Mutating a minibinder against the Bifidobacterium longum arginine repressor

The starting design was an 82-residue minibinder with four helices, modelled against the arginine repressor of Bifidobacterium longum.

Target sequence: MSETGPSLQRPATRAARLSAIEQALATHIITSQSQLSKILIDEGIAVTQATLSRDLDEMHAVKTRLKDGTVAYAVGRSVVASEGEDVGERGEAQMSRVLNGLVTSVAAAGNLVVVHTPSGAAQYVASVIDKQPIEGVLGTIAGDDTVMVICTNDDTAVSRSDWLLSLASK

Starting binder sequence: PTPLEQMIENLEDYKAELEREGADDSFSLGDRFWFRREAGNSKFAIHLLKAAETEEDIQEIKEMFDFSLAIGEMHEEYEANQ

Computed backbone of the complex, before any changes:
């Protein structure tokens, strides 16, 4: 397909885009998504901030502090190796902070865990739960003030309900 | 605009972009779910920021959204422009 008017960069395939992001992070100190986007554009890869944010999330990108105090994006082998021992604890701490501030009740019902939140907060709470790999949790559905956490079986739901309540009780 | 107004505007722009891509059938179903969820997160962040009264409120909101690199980066820009 040919574009009329000025030549525009086309979106890269997903694989090419992810490879270019990894390369850019390996060869540059990148402190913002705007900076990363400009590097990708210079390489002929057009990407919106929404798509870039999704890519970075899927790659498990983090911001990490360098020796000179600069906070930069990092992914891949180096980040996983240096933070592997603490990743579960940091994720749990983040989840505990969110749940403590926003969860008003937790209860198991069959293979479901029902989590209540203030009005308007349920999707945010659900997204935090979905971000963390939690054994036995298949996913969540959020309404306005209620999150349904879907577990593989009833025993798992009881265990995860107790765990979620313990995180929220700090 | 104030730094807070600028952060809210940046979140509104981000949310709108996520909404457009969440409705774009050229993306996979999984991608569209991700976009729509992040748009909801952005909407909630905007709601809280508009209701914030103190810097402590804004700091609490930043911590609630630590899981999102994009929302976190907007808070960092807010802090840098204070």
């Amino acid at each position: 397909m040919s574009e009329t008017g000025p030549s525009l960069q086309r979106p890269a395939t997903r694989a090419a885009r992810l490879s270019a992001i990894e390369q850019a992070l390996a060869t540059h100190i990148i402190t913002s998504q705007s900076q990363l986007s400009k590097i990708l554009i210079d390489e002929g890869i057009a990407v919106t901030q929404a798509t870039l944010s999704r890519d970075l999330d899927e790659m498990h990108a983090v911001k990490t502090r360098l020796k000179d105090g600069t906070v930069a994006y990092a992914v891949g082998r180096s980040v996983v190796a240096s933070e592997g021992e603490d990743v579960g604890e940091r994720g749990e701490a983040q989840m505990s902070r969110v749940l403590n501030g926003l969860v008003t009740s937790v209860a198991a019902a069959g293979n479901l865990v029902v989590v209540h939140t203030p009005s308007g907060a349920a999707q945010y709470v659900a997204s935090v739960i979905d971000k963390q790999p939690i054994e036995g949790v298949l996913g969540t559905i959020a309404g306005d003030d209620t999150v349904m956490v879907i577990c593989t079986n009833d025993d798992t739901a009881v265990s995860r309900s107790d765990w979620l309540l313990s995180l929220a009780s700090k | 605009p104030t730094p807070l107004e600028q952060m809210i505007e940046n979140l509104e722009d981000y949310k709108a972009e996520l909404e457009r891509e969440g409705a774009d059938d050229s993306f996979s179903l999984g991608d569209r779910f991700w976009f729509r969820r992040e748009a909801g997160n952005s909407k909630f962040a905007i709601h809280l920021l508009k209701a914030a009264e103190t810097e402590e409120d804004i700091q609490e909101i930043k911590e609630m959204f630590d899981f999102s690199l994009a929302i976190g980066e907007m808070h960092e820009e807010y802090e840098a422009n204070q």

Binder helix 1 and the start of helix 2 lay against target residues Thr48 to Asp57. The rest of helix 2, the end of helix 3 and the following loop gathered around the target helix bearing Tyr124, while helix 4 reached target Ser32, Lys63 and Tyr73. All structures and outcomes here were computed, and none was checked by experiment. Each variant was made from the running best and compared with it, and mutations always refer to the binder.

1. Glu21Thr/Asp31Glu changed two acidic residues. Binder Glu21 in helix 1 had hydrogen-bonded to target Thr48 and Thr51, and Asp31 in helix 2 had formed a salt bridge with target Arg54. Predicted binding was reduced, and the starting design was kept. The new Thr21 only grazed target Ala50, while Glu31 rested against target Arg54 but paired its charge with target Arg14. Threonine was probably too short to keep the hydrogen bonds, though either mutation could have caused the loss.

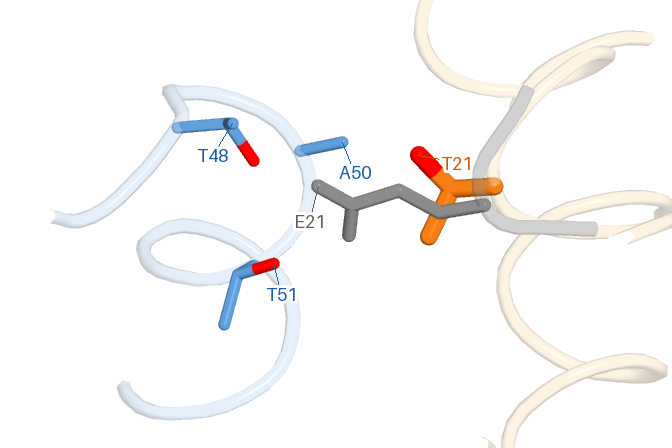
Glu21Thr beside target Thr48, Ala50 and Thr51, with the old side chain in gray, the new one in orange and target residues in blue. The close-ups each come from a single predicted structure, whose polar contacts are dashed; some don't hold up in repeat predictions, and the text doesn't count them.

2. In Leu18Ala/Ile61Leu/Asp66Ser, Leu18 of helix 1 had packed against target Ala50, Ile61 of helix 3 had made no lasting contact, and loop residue Asp66 had brushed target Gln94. The variant slightly reduced predicted binding and was dropped. Binder Ala18 scarcely reached target Ala50, Leu61 stayed off the target, and Ser66 hydrogen-bonded to target Gln94. The lost hydrophobic packing may have outweighed the new bond.

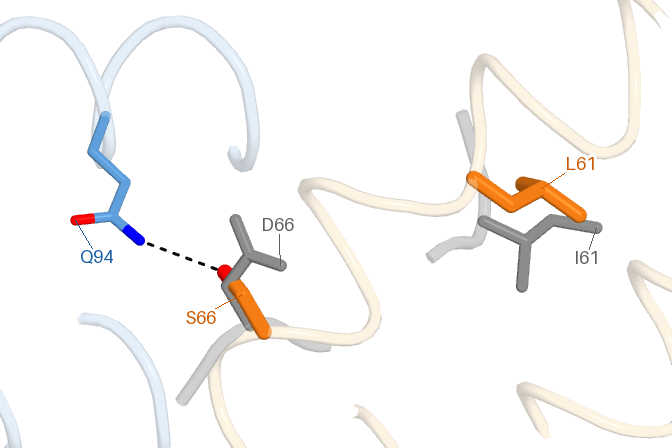
Asp66Ser and Ile61Leu, shown with target Gln94.

3. Glu63Asp shortened a helix 3 side chain that had lightly touched target Tyr124. Predicted binding was essentially unchanged, so the mutation was not kept. The aspartate made equally faint contact with target Arg97 and Val98, suggesting that neither acid contributed much at this peripheral position.

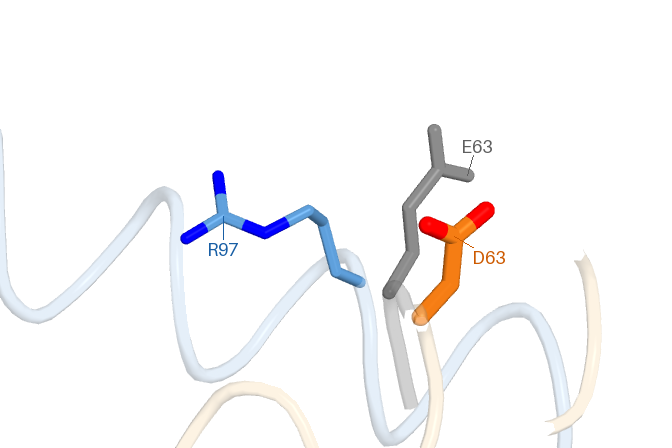
Glu63Asp near target Arg97.

4. Leu18Val/Phe65Leu/Asp66His altered the binder's contacts with target Ala50 and Gln94 again, and also replaced Phe65 of helix 3, which had leaned on target Tyr124 and hydrogen-bonded to it through the backbone. There was no clear change in predicted binding, and the starting design remained the running best. Binder Val18 still packed against target Ala50, Leu65 lost steady contact, and His66 skimmed target Gln94. Binder Phe44 gained packing on target Leu102 and Pro118, which perhaps offset the loss.

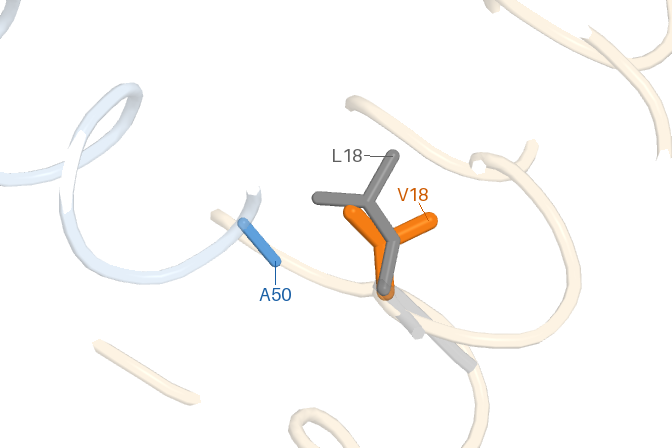
Leu18Val beside target Ala50.

5. Tyr14His/Leu18Ile/Asn41Thr spanned helices 1 and 2. Binder Tyr14 had lain against target Gln49 and Ser53, hydrogen-bonding to the serine; Leu18 had covered target Ala50; and Asn41 had hydrogen-bonded to target Ser127. Predicted binding was greatly reduced, and the variant was discarded. The binder could not be placed reliably, so its new contacts could not be read. Histidine may have lacked the reach of tyrosine, and the beta-branched isoleucine and threonine may have suited their helices less well, but these effects were not separated.

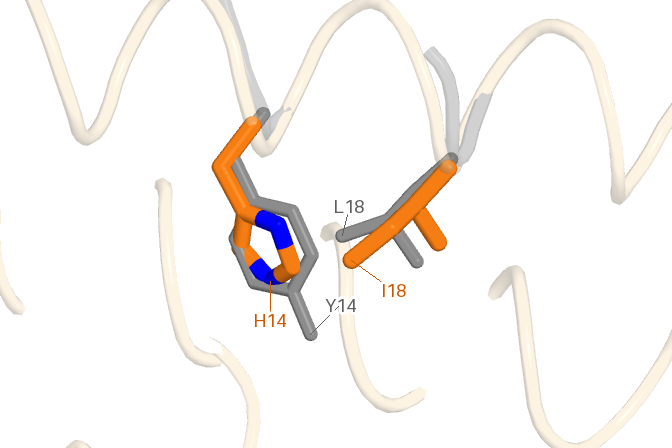
Tyr14His and Leu18Ile, with the old binder laid onto the new pose.

6. Asp66Ser/Glu73Asp/His75Phe changed helix 4 and the loop before it. Binder Glu73 had touched target Ser32 and hydrogen-bonded to target Tyr73 and the backbone of target Gln33. Binder Asp66 had only brushed target Gln94, and His75 had no stable contact. Predicted binding improved, and this became the running best. Binder Asp73 kept the glutamate's interactions, adding a salt bridge with target Lys63 and packing against target Tyr73, while Ser66 and Phe75 made no steady contact. Elsewhere, binder Arg37 gained hydrogen bonds to target Gln123 and the backbone of target Thr140. The shorter acid plausibly fitted its polar site better, although it was not tested alone.

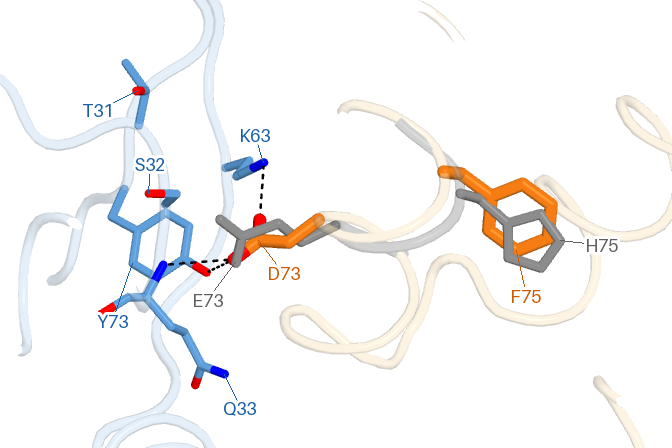
Glu73Asp and His75Phe with target Ser32, Gln33, Lys63 and Tyr73.

7. Trp34Arg/Asp73His/Glu76Trp replaced the new aspartate along with binder Glu76, now only marginally in touch with target Lys63, and Trp34 of helix 2. The tryptophan had stretched across target Ser53, Arg54 and Asp57, hydrogen-bonding to the last. The result was a large reduction in predicted binding, and variant 6 stayed in place. No trustworthy binding arrangement emerged. Putting a positive charge beside target Arg54 in place of a broad ring, and removing the acid facing target Lys63, were both plausible causes.

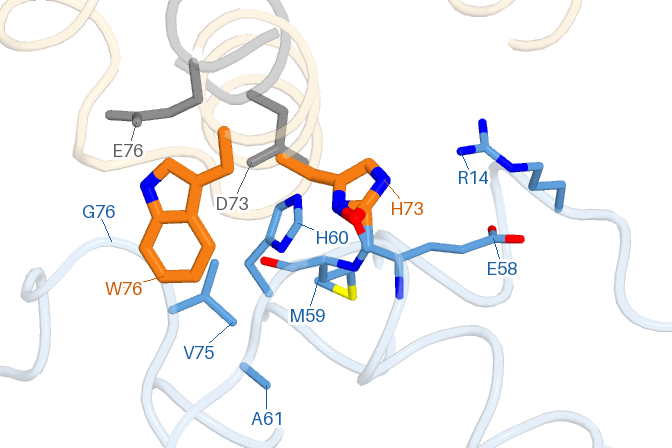
Asp73His and Glu76Trp with target residues including Arg14, Glu58, His60 and Val75.

8. In Glu17Asp/Met74Tyr, Glu17 of helix 1 had packed against target Thr48 and Ala50 and hydrogen-bonded to the backbone of target Gln49 and Ala50. Met74 of helix 4 had just reached target Gln49. The pair improved predicted binding and was carried forward. Binder Asp17 retained only glancing contact with target Gln49 and Ala50, and Tyr74 touched the target as lightly as methionine had. The contacts did not explain the gain.

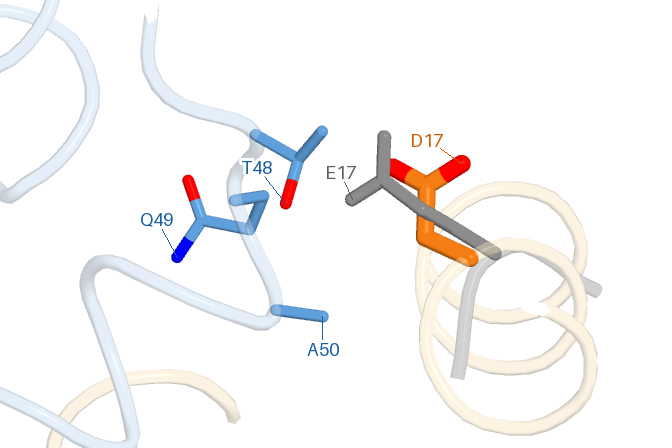
Glu17Asp beside target Thr48, Gln49 and Ala50.

9. Asp73Tyr put an aromatic ring in place of the helix 4 acid that had engaged target Ser32, Gln33, Lys63 and Tyr73. Predicted binding was sharply reduced, so the aspartate was retained. The binder's new tyrosine lay against target Ser32 and Ser34 without the salt bridge or hydrogen bonds. This single mutation suggested that the site favored a compact carboxylate able to accept hydrogen bonds and balance the lysine's charge.

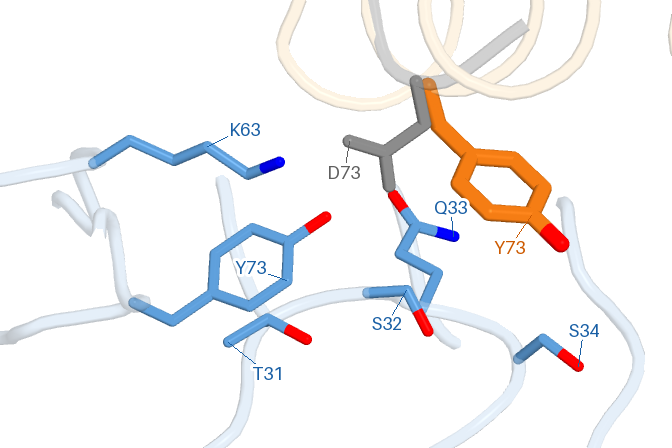
Asp73Tyr among target Ser32, Gln33, Ser34, Lys63 and Tyr73.

10. Pro1Met/Asp17Glu/Asp57Gln changed the binder's first residue and its helix 3 Asp57, neither in regular contact with the target, together with Asp17, which had grazed target Gln49 and Ala50. Predicted binding stayed about the same, and variant 8 remained the running best. Binder Glu17 recovered its packing and its hydrogen bonds to the target backbone, while binder Arg37 lost its hold on target Gln123. The restored bonds may have been worth little, or been offset elsewhere.

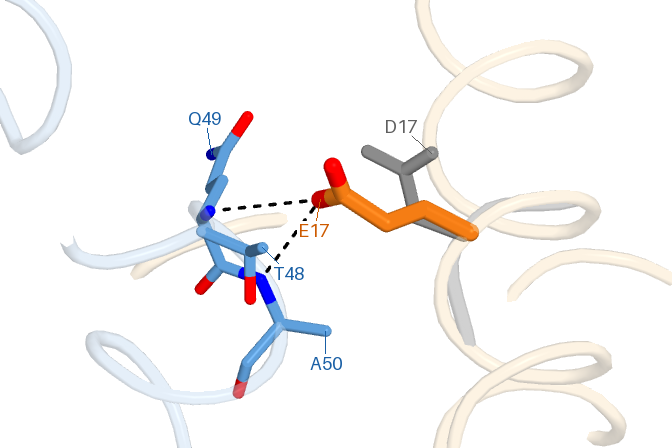
Asp17Glu near target Thr48, Gln49 and Ala50, with the old binder laid onto the new pose.

11. Tyr14Asn/Asp17Lys altered neighboring turns of helix 1, where Tyr14 had held target Gln49 and Ser53 and Asp17 had sat at the edge of target Gln49 and Ala50. Predicted binding was much reduced, and neither mutation was kept. The binder's position was too uncertain to assign contacts. As in variant 5, losing the tyrosine was a likely contributor. Lysine may also have been a poor match for the start of a target helix, where exposed backbone amides generally favor a negative charge.

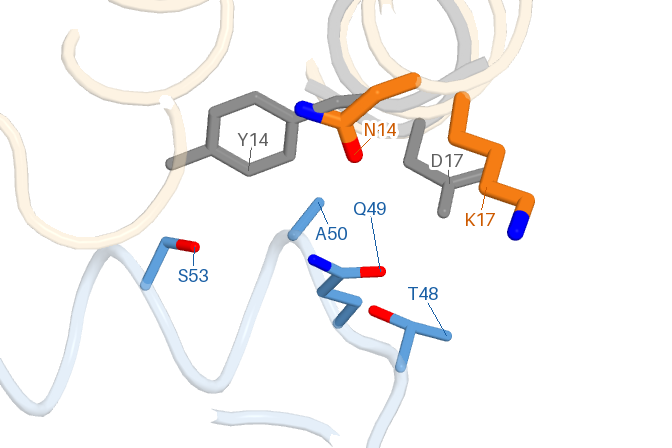
Tyr14Asn and Asp17Lys with target Thr48, Gln49, Ala50 and Ser53.

12. Phe27Leu trimmed a residue in the loop between helices 1 and 2 that had made slight contact with target Thr51. It improved predicted binding and gave the new running best. The leucine had no persistent target contact, and binder Glu21 lost its interactions with target Thr48. The gain belonged to this mutation, but the contacts offered no reason for it; leucine may simply have suited the binder's own loop better.

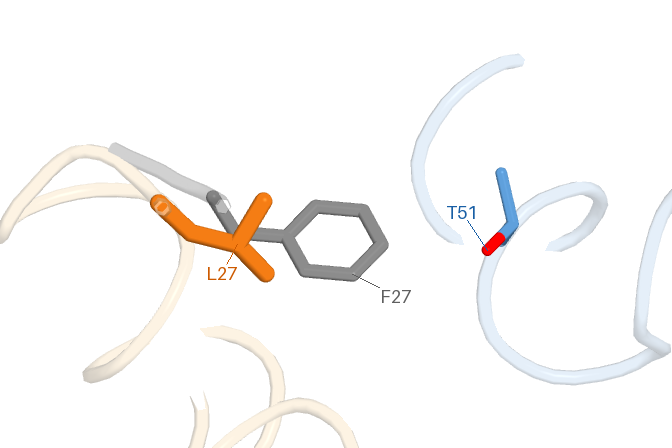
Phe27Leu near target Thr51.

13. Phe67Leu made the same substitution in the loop before helix 4, where the ring had nestled against target Tyr124, Ser127 and Lys131. Predicted binding was greatly reduced, and the phenylalanine stayed. The leucine packed instead against target Gln94, Met95 and Val98, with a backbone hydrogen bond to target Lys131, and binder Arg37 lost hydrogen bonds to target Gln123 and Thr140. The flat ring probably seated this loop on the target helix in a way that hydrophobicity alone could not.

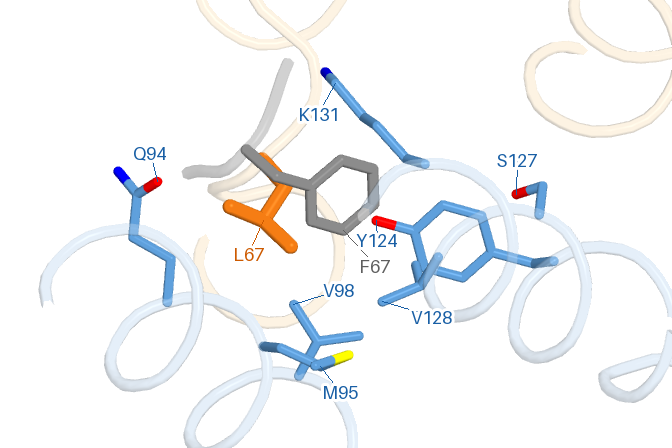
Phe67Leu with target Gln94, Met95, Val98, Tyr124, Ser127 and Lys131.

14. Asp17Glu/Arg36Gly/Ser66Asp involved lightly engaged positions. Binder Asp17 had skimmed target Thr48 to Ala50, Arg36 of helix 2 had brushed target Gln123, and Ser66 had no lasting contact. With predicted binding reduced, the variant was set aside. Binder Glu17 again bonded to the target backbone, Asp66 hydrogen-bonded to target Gln94, and Gly36 stayed marginal, but Arg37 lost its contacts with target Gln123. Glycine may have loosened helix 2, although the two reversions could also have contributed.

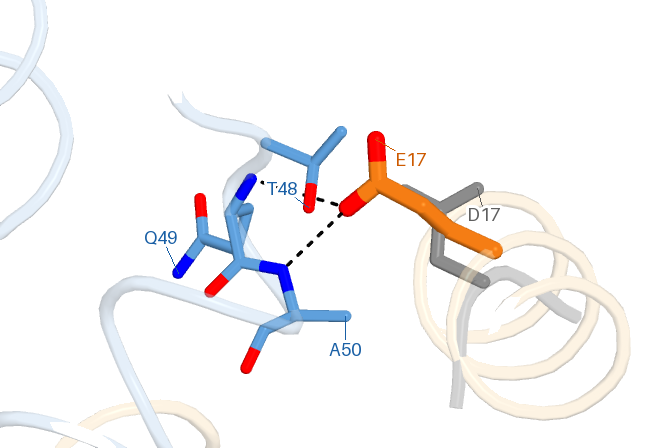
Asp17Glu beside target Thr48, Gln49 and Ala50.

15. Lys43His/Phe44Leu changed adjacent residues of helix 2. Lys43 had formed a salt bridge with target Asp144, and Phe44 had packed against target Leu102, Ala121 and Tyr124. Predicted binding was reduced, leaving variant 12 as the running best. Binder His43 made no steady contact, and Leu44 kept only target Tyr124. Both the missing charge pair and the thinner hydrophobic cover could have mattered.

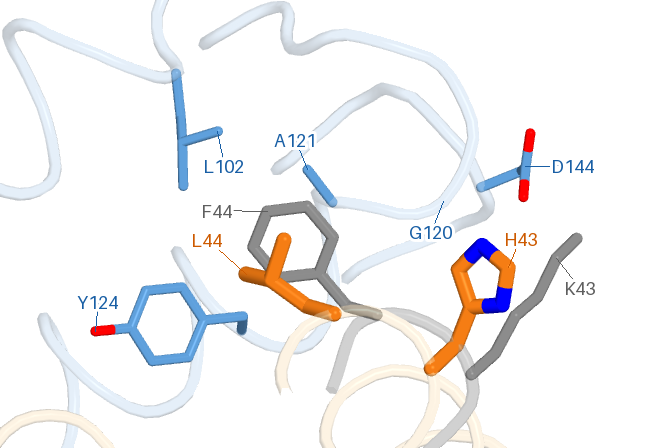
Lys43His and Phe44Leu with target Leu102, Ala121, Tyr124 and Asp144.

16. Lys43Gln changed only the lysine that had paired with target Asp144. A large reduction in predicted binding followed, and the lysine was kept. The neutral glutamine had no stable target contact. Both replacements at this position had removed the salt bridge, which pointed to a need for positive charge, though it was unclear why the double mutation in variant 15 cost less.

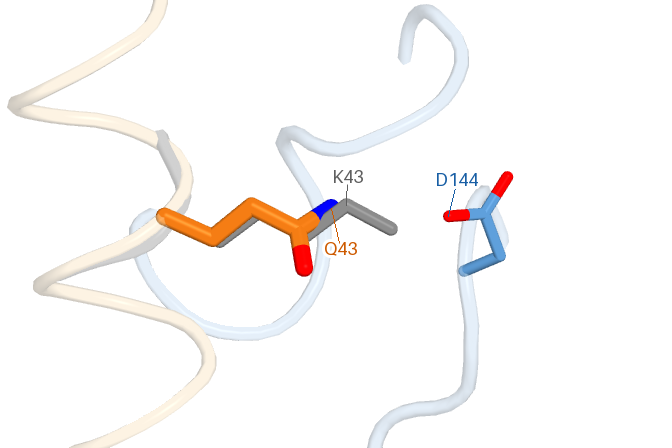
Lys43Gln near target Asp144.

17. Asp17Glu/Glu55Leu/Gln59Arg lengthened the acid bordering target Thr48 to Ala50 and changed two helix 3 residues that had not engaged the target. Predicted binding was effectively unchanged, and the variant was not adopted. Binder Glu17 regained its packing and its hydrogen bonds to the target backbone, while Leu55 and Arg59 stayed out of the interface. As in variants 10 and 14, a better-connected residue 17 came with no net gain.

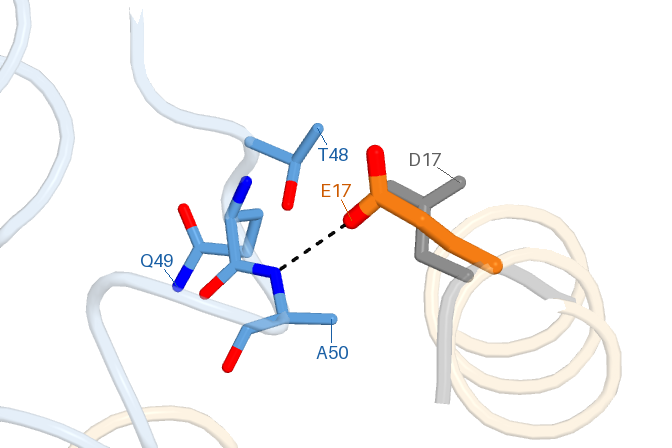
Asp17Glu with target Thr48, Gln49 and Ala50.

The overall best was variant 12, which carried Glu17Asp/Phe27Leu/Asp66Ser/Glu73Asp/Met74Tyr/His75Phe. Its predicted binding was greatly improved over the starting design, and its interface was modelled with confidence.

Final binder sequence: PTPLEQMIENLEDYKADLEREGADDSLSLGDRFWFRREAGNSKFAIHLLKAAETEEDIQEIKEMFSFSLAIGDYFEEYEANQ

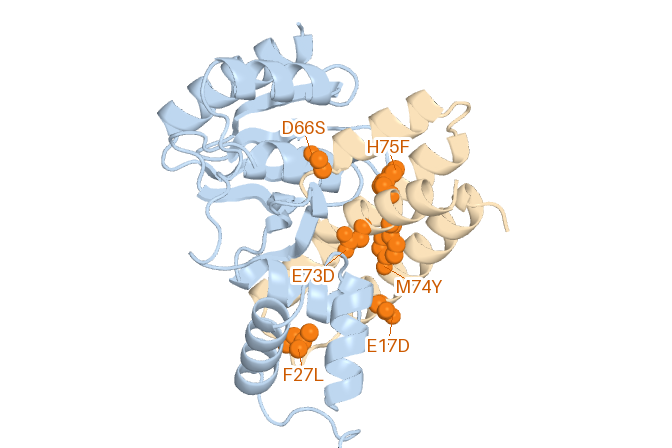
The whole final complex, with the target in pale blue, the binder in pale orange and side chains that differ from the start as orange spheres.

The predictions favored a binder with aromatic packing around target Tyr124 and matched charges at specific polar sites. Single mutations gave the clearest evidence for three binder positions: a phenylalanine at 67 against target Tyr124, Ser127 and Lys131; a positive lysine at 43 facing target Asp144; and an acid at 73, aspartate in the best design, among target Gln33, Lys63 and Tyr73.

Combined mutations gave less direct support for large aromatics at binder positions 14, 34 and 44, an aliphatic side chain such as leucine or valine at 18 over target Ala50, and binder Glu21 and Asp31 facing target Thr51 and Arg54. Binder Phe35, Arg37, Met64 and Leu69 also formed part of the modelled interface but were never varied, and Asn41, bonded to target Ser127, was never varied alone.

The predictions disfavored neutralizing the salt-bridging residues at binder positions 43 and 73, shrinking the ring at 67 and probably those at 14, 34 and 44, and possibly placing glycine in helix 2 or lysine at 17. They left more freedom at the margins, where leucine was preferred to phenylalanine at binder position 27 and extra hydrogen bonds were no guarantee of improved predicted binding.